Side-chain swaps in an antibody Fv against tRNA-Val4

The target is tRNA-Val4 from Cerasibacillus terrae: MKYPYSFKRGPHGFLMIELPKEIELFSDFIEQIALEERVDEFVDIIDKVIDGTHDEYEIFFNAPTVVIKPDFTTVFNEFLIDPPFEQTIETKEFRKLILIWKEKLPERSPNR

The starting Fv, with heavy (HC) and light (LC) chains each numbered sequentially: VH: QVQLTESGPGLVAPSQSLSITCTVSGFSVNSHAMHWVRQPPGKGLEWLVVIRGQDNKFYNSALKSRLSISKDNSKSQVFLKMNSLQTDDTAMYYCARGIHMDYWGQGTTLTVSS VL: DIELTQSPATLSVTPGDSVSLSCRASQSISMRLHWYQQKSHESPRLLIKYASELESGIPSRFSGSGSGTDFTLSINSVETEDFGMYFCQQVGGFPFTFGGGTKLEIK

In silico complex, binder last:
Amino acid sequence: MKYPYSFKRGPHGFLMIELPKEIELFSDFIEQIALEERVDEFVDIIDKVIDGTHDEYEIFFNAPTVVIKPDFTTVFNEFLIDPPFEQTIETKEFRKLILIWKEKLPERSPNR
Amino acid sequence: QVQLTESGPGLVAPSQSLSITCTVSGFSVNSHAMHWVRQPPGKGLEWLVVIRGQDNKFYNSALKSRLSISKDNSKSQVFLKMNSLQTDDTAMYYCARGIHMDYWGQGTTLTVSS
Amino acid sequence: DIELTQSPATLSVTPGDSVSLSCRASQSISMRLHWYQQKSHESPRLLIKYASELESGIPSRFSGSGSGTDFTLSINSVETEDFGMYFCQQVGGFPFTFGGGTKLEIK
């Protein structure tokens, strides 16, 4: 993994991922993923964009959205008041980041 | 290649319902947000509705009670329906792809006339 | 709904002139504004994202600036293919809305 990361508990006890400032908006998207099968679905989508089956792909949650392109993935947050409103990561690094989150999903909820 | 093509009835009487289809190629309707936008003759653009990849829908506030949007991925189609048509619904109707609406169809004209 | 007011309604210029088109929002939308060009008998074309980000394939003579409520599209040295309508669009909140447009025409 090219970028450093760490984990912490938020005020309500849910697991959060800490990322460097240049990609910190990706934590908003990643933290919405609650199920391993959702990670598997997103990895499949990423792989189809990388292999050219899709030219690009948009994945929405309530606030954060990602647009996955073959080389770079961009995260947007529709409700941010202050910039940056979007950030970009290498698509292969985004894939790694989602898989790192998958390993932590058993610990996501406060009762763990 | 990304392509979007709108098709509709052309001419409709007042009080009737509209059904317009956007047929796409080069991408899945599930991979991108899909919008409808209209333009009355000689006038500006009016955003109508969006359907996103997980079927989240957001509508123009003034038209919400008359509009519906749906899609069928197996047919590569997005559908706009509008009830209770009036003469001021006469416009060019466009579908557009993506968060930034970077791809647009050529549009289809609807005329509402008695 | 967030209203956008574009001015002037019509701007008559000679090719080679530099121009600025104004878009004003009824409330702050930060930088969540896009600009579109529409030539006669064509579909709209995205020019500028998020107030200032030039879309791929758009000539560098186009630029955008502003944030909050006041936004500007600038064209440095207008070319003959630039004549047409220009629309701003806010994406700061649903429903999305367009401005009324500015017509750029030959003097």

Every structure and effect on binding below is a computed estimate, plausible perhaps, but not measured.

The first design is HC Ser31Glu. The serine rests against target Tyr57 and shares a backbone hydrogen bond with target Glu58. The swap is predicted to be deleterious, so the starting Fv remains the template. No reliable pose emerges, perhaps because nearby target Asp55, Glu56 and Glu58 repel the added acid.

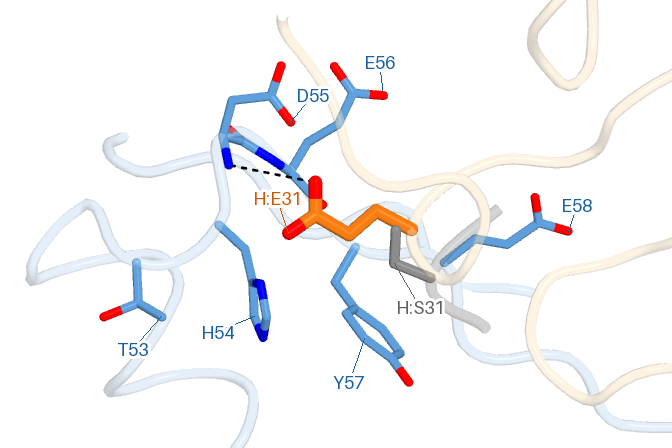
HC Ser31Glu beside target Tyr57 and Glu58, with the old side chain gray, the new one orange and target residues blue. Throughout, dashed lines are the polar contacts of just the one model drawn; the discussion ignores those that don't recur across predictions.

Next comes HC His32Tyr/Arg52Ile/Gln54Glu. On the target, the histidine touches Glu56 and Glu58, the arginine meets Phe60 and pairs with Glu78, and the glutamine hydrogen-bonds to the Phe60 backbone. This design is far inferior by the score. Its placement is uncertain, but the lost salt bridge is one possible cause.

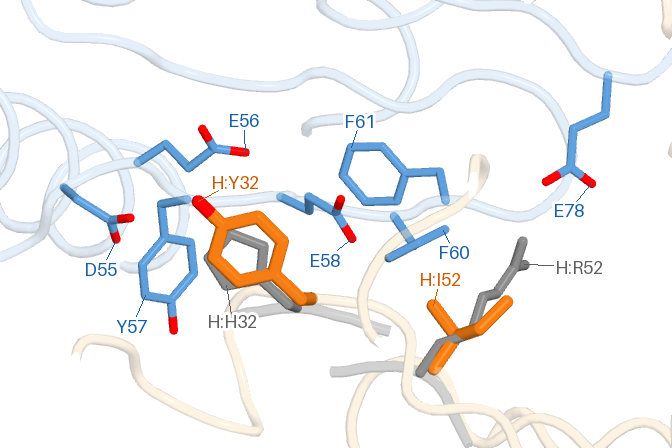
HC His32Tyr/Arg52Ile laid onto the template's pose, near target Glu56, Phe60 and Glu78.

HC Ser31Gly/LC Met31Lys replaces residues lying against target Tyr57 and Phe85, respectively. The pair is predicted to be beneficial and becomes the template. Glycine keeps the backbone bond to target Glu58, while lysine finds no stable partner. HC Arg52 gains a salt bridge to that glutamate, although HC His32 and Ile99 lose hydrogen bonds. Neither swap can be credited alone.

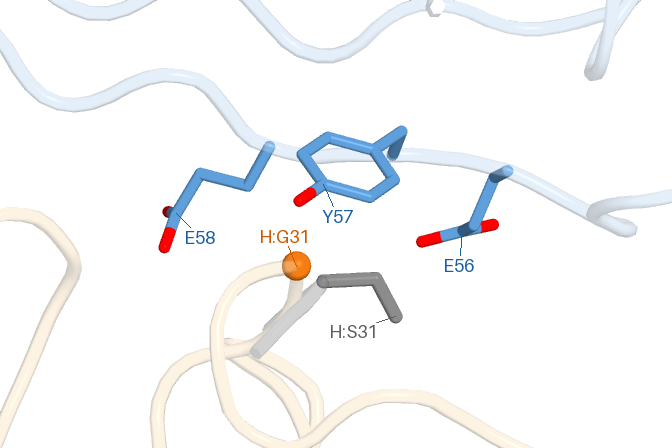
HC Ser31Gly beside target Glu56, Tyr57 and Glu58.

LC Gly92Asn changes a position with no lasting target contact. The prediction is neutral, and the template stays. Asparagine also finds no partner, apparently being too far away.

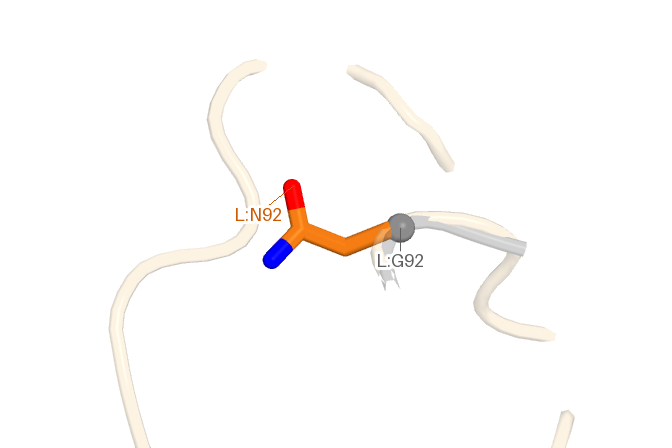
LC Gly92Asn, with the template laid onto the new pose and no target residue close enough to draw.

In HC Arg52Tyr/HC Ile99Thr/LC Gly93Tyr, the arginine bridges target Glu58 and Glu78, the isoleucine grazes both and target Phe76, and the glycine is unengaged. The design is inferior by the score. HC Tyr52 and Thr99 hydrogen-bond to the glutamates, and LC Tyr93 reaches target Ile81. Neutral hydrogen bonds may be a poor substitute for charge pairing here.

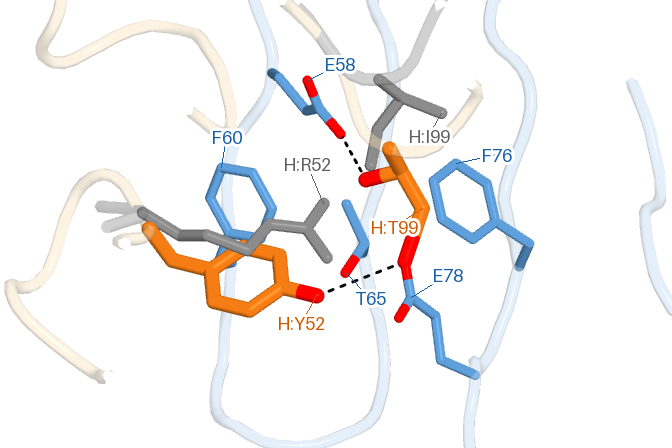
HC Arg52Tyr/Ile99Thr among target Glu58, Phe60, Phe76 and Glu78.

HC Ser28Gly/Arg52Gly removes a serine that brushes target Tyr57, along with the same bridging arginine. The predicted effect is strongly deleterious, with no dependable pose. Every design lacking HC Arg52 has lost ground, suggesting that its charge matters, though none changes it alone.

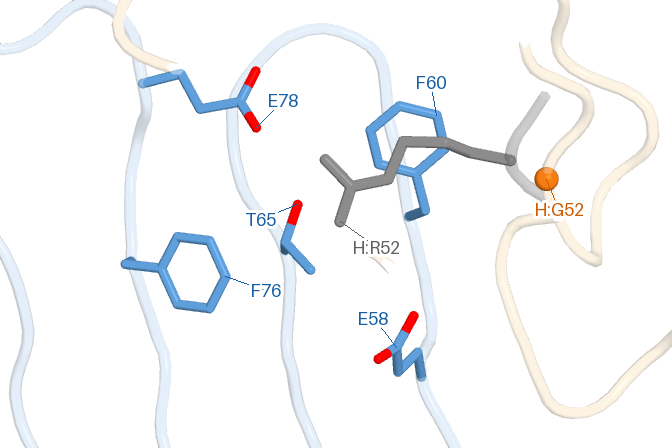
HC Arg52Gly near target Glu58, Phe60 and Glu78.

The next design is HC Asn30Val/HC Asn56Gln/LC Gly93Ile. The first asparagine skims target Tyr57 and Glu58, the second lies against target Phe60, and the glycine has no partner. It comes out about level by the score and is set aside. Valine meets target His54 and Tyr57, glutamine adds a hydrogen bond to the target Phe60 backbone, and isoleucine stays free. Extra contacts evidently need not improve a design.

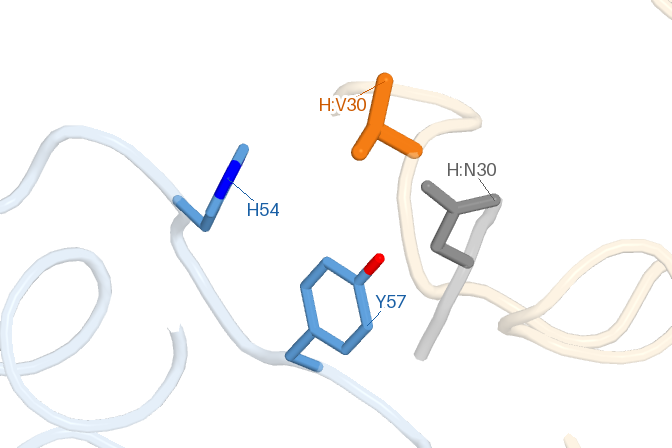
HC Asn30Val near target His54 and Tyr57, with the template laid onto the new pose.

HC His32Ala/Ile99Phe alters a histidine resting on target Glu56 and an isoleucine only just reaching target Glu58, Phe76 and Glu78. Superior by the score, this becomes the template. Alanine makes little contact, while phenylalanine settles against target Phe76 and Glu78. The larger ring plausibly fills space that isoleucine left open.

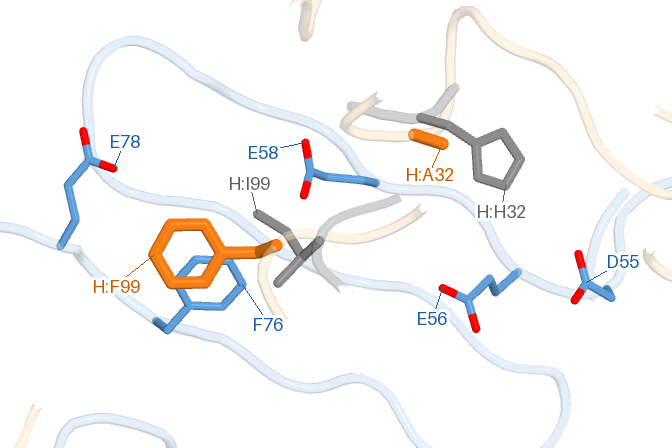
HC His32Ala/Ile99Phe with target Glu56, Glu58, Phe76 and Glu78.

In LC Lys31Arg/Tyr50Arg, the lysine grazes target Phe85, while the tyrosine covers target Phe85 and Glu86 and hydrogen-bonds to the latter. The pair is predicted to be strongly deleterious. LC Arg31 has no steady partner, LC Arg50 touches only the glutamate, and HC His100 loses its hydrogen bond to it. Positive charge seemingly cannot replace the aromatic packing.

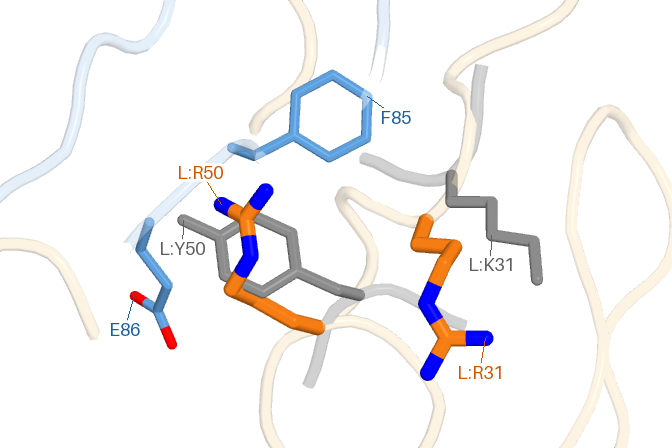
LC Lys31Arg/Tyr50Arg beside target Phe85 and Glu86.

HC Ala33Asn/LC Arg32Leu follows. The alanine lightly touches target Glu58. The arginine hydrogen-bonds to the target backbone at Asn77, Glu78 and Leu80 and leans on target Phe85. By the score the design is far inferior, and its pose is unresolved. Leucine's side chain cannot donate those bonds, and asparagine may crowd its site.

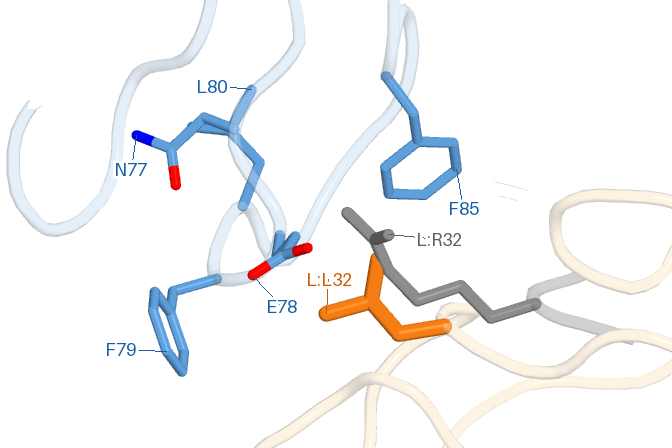
LC Arg32Leu beside target Asn77, Glu78, Leu80 and Phe85.

HC Asn56Tyr/Phe99Glu replaces the asparagine on target Phe60 and the ring on target Phe76 and Glu78. The prediction is strongly deleterious. No trustworthy pose results, but trading that ring for an acid beside a target glutamate is a likely liability.

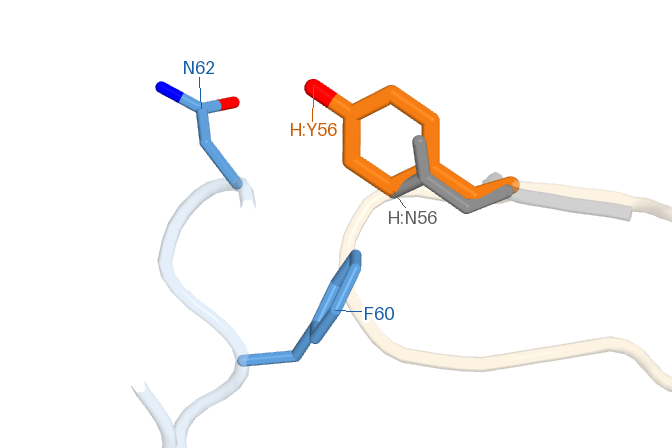
HC Asn56Tyr laid onto the template's pose, near target Phe60 and Asn62.

HC Ala32His/HC Phe58Leu/LC Arg32Lys changes an alanine skimming target Glu58, a phenylalanine without steady contact, and the arginine holding the target backbone. The design is superior by the score, and all three swaps carry forward. The restored histidine hydrogen-bonds to the target Glu56 backbone, and lysine keeps the backbone bonds to target Glu78 and Leu80. HC Gln54 and Phe99 gain contacts, while HC Arg52 loses its bridge to target Glu58. The gain may be shared, but lysine appears to be an adequate donor.

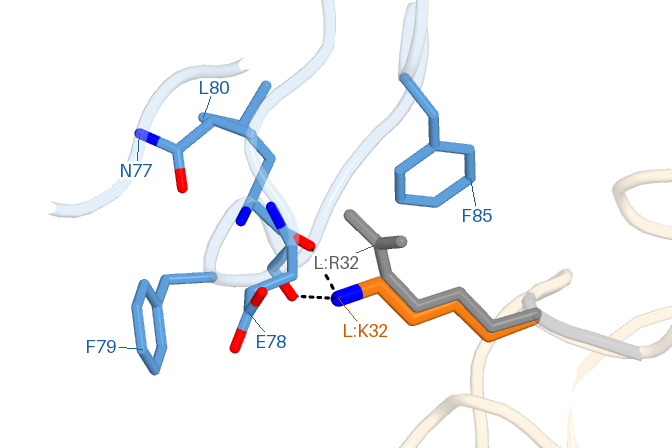
LC Arg32Lys beside target Asn77, Glu78, Leu80 and Phe85.

In HC Gly31Ala/LC Tyr50Leu, the glycine bonds to the target Glu58 backbone and the tyrosine lies across target Phe85 and Glu86. The result is far inferior by the score. Alanine keeps the bond and touches target Tyr57, but leucine misses target Phe85, and HC His32 and Gln54 lose hydrogen bonds. The missing ring is again a suspect.

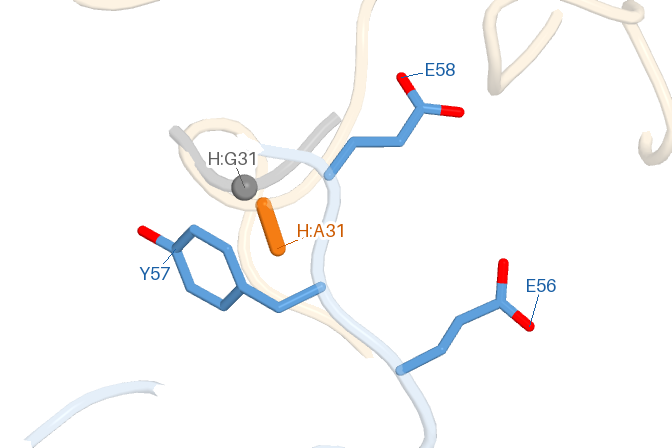
HC Gly31Ala beside target Glu56, Tyr57 and Glu58.

HC Gln54Glu changes a glutamine that now touches target Phe61 and bonds to the target Asn62 backbone. The swap is predicted to be neutral and is not kept. Glutamate holds neither contact, suggesting that they contribute little.

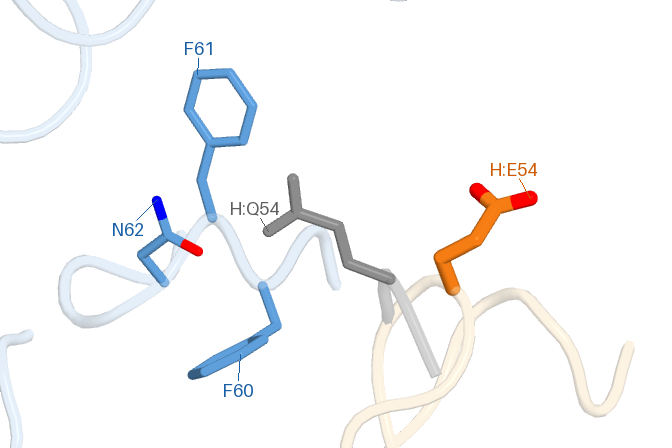
HC Gln54Glu near target Phe60, Phe61 and Asn62.

LC Tyr50Val changes only the tyrosine on target Phe85 and Glu86. It is predicted to be strongly deleterious. Like arginine and leucine, valine reaches only the glutamate. LC Lys49 also loses its salt bridge to that residue and approaches target Lys69. This single swap isolates the tyrosine's importance, probably as a ring that meets target Phe85 and positions its neighbors.

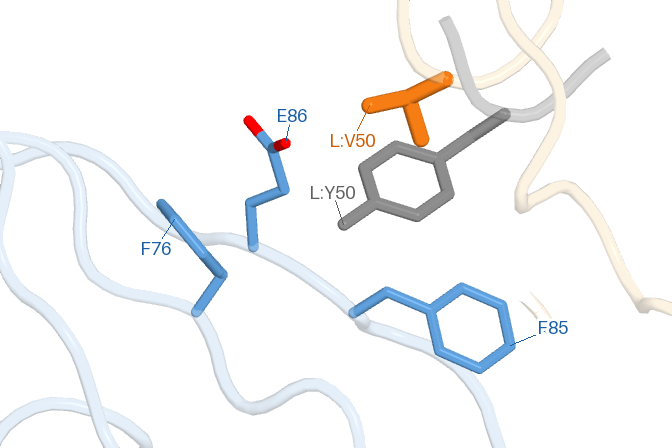
LC Tyr50Val among target Phe76, Phe85 and Glu86.

HC Gln54Glu/Asp102Thr revisits the glutamine on target Phe61 and Asn62 and replaces an aspartate close to target Glu56. The pair is predicted to be beneficial and becomes the template. Neither new residue makes steady contact, though HC Ala33 gains a backbone hydrogen bond to target Glu58. Because HC Gln54Glu alone is neutral, the gain points to HC Asp102Thr, probably through relief of charge repulsion.

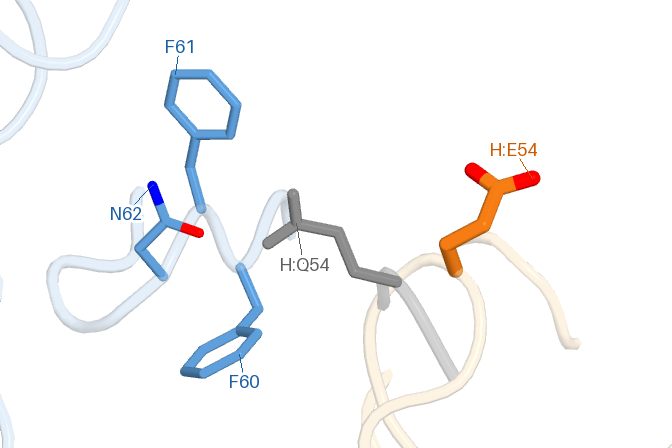
HC Gln54Glu with target Phe60, Phe61 and Asn62.

LC Phe94Trp enlarges a ring with no stable target contact. It is superior by the score and is kept. Tryptophan hydrogen-bonds to target Glu78, presumably through the ring NH that phenylalanine lacks, while the HC Ala33 bond disappears.

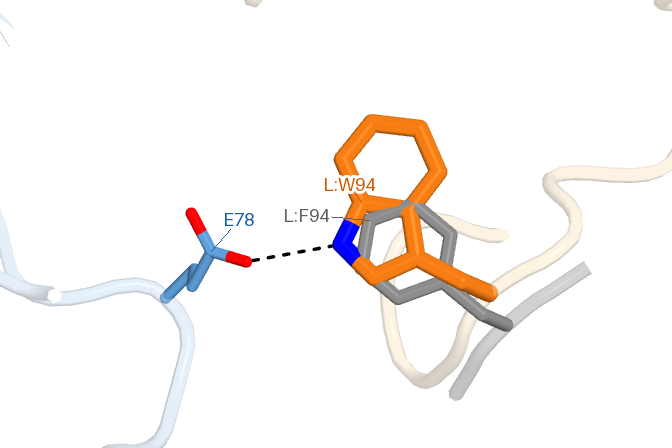
LC Phe94Trp beside target Glu78.

The best design thus carries HC Ser31Gly/Gln54Glu/Phe58Leu/Ile99Phe/Asp102Thr and LC Met31Lys/Arg32Lys/Phe94Trp. It is far superior to the start by the score, and its interface is confidently modelled.

Its sequence: VH: QVQLTESGPGLVAPSQSLSITCTVSGFSVNGHAMHWVRQPPGKGLEWLVVIRGEDNKLYNSALKSRLSISKDNSKSQVFLKMNSLQTDDTAMYYCARGFHMTYWGQGTTLTVSS VL: DIELTQSPATLSVTPGDSVSLSCRASQSISKKLHWYQQKSHESPRLLIKYASELESGIPSRFSGSGSGTDFTLSINSVETEDFGMYFCQQVGGWPFTFGGGTKLEIK

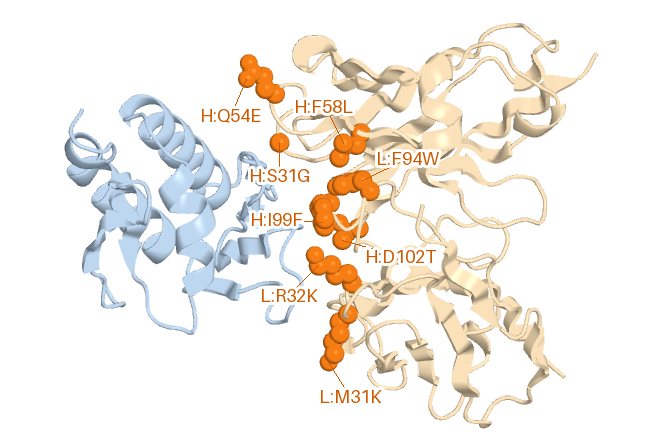
The final complex, with the target pale blue, the binder pale orange and side chains that differ from the start as orange spheres.

Against this acidic surface, the predictions favor well-placed positive charges and hydrogen-bond donors. HC Arg52 and LC Trp94 engage target Glu78, HC Arg97 pairs with target Asp55 and Glu56, and LC Lys49 and HC His100 meet target Glu86. The target backbone is held by a small residue at HC 31, histidine at HC 32, and lysine or arginine at LC 32. The predictions also favor aromatic rings against the target's phenylalanines: HC Phe99 on target Phe76 and, most clearly, LC Tyr50 on target Phe85.

They disfavor acids at HC 31 and probably HC 99 and 102, all near target carboxylates, although one is tolerated at HC 54. They also argue against removing the ring at LC 50 and, from combined swaps only, against uncharged replacements at HC 52 or LC 32.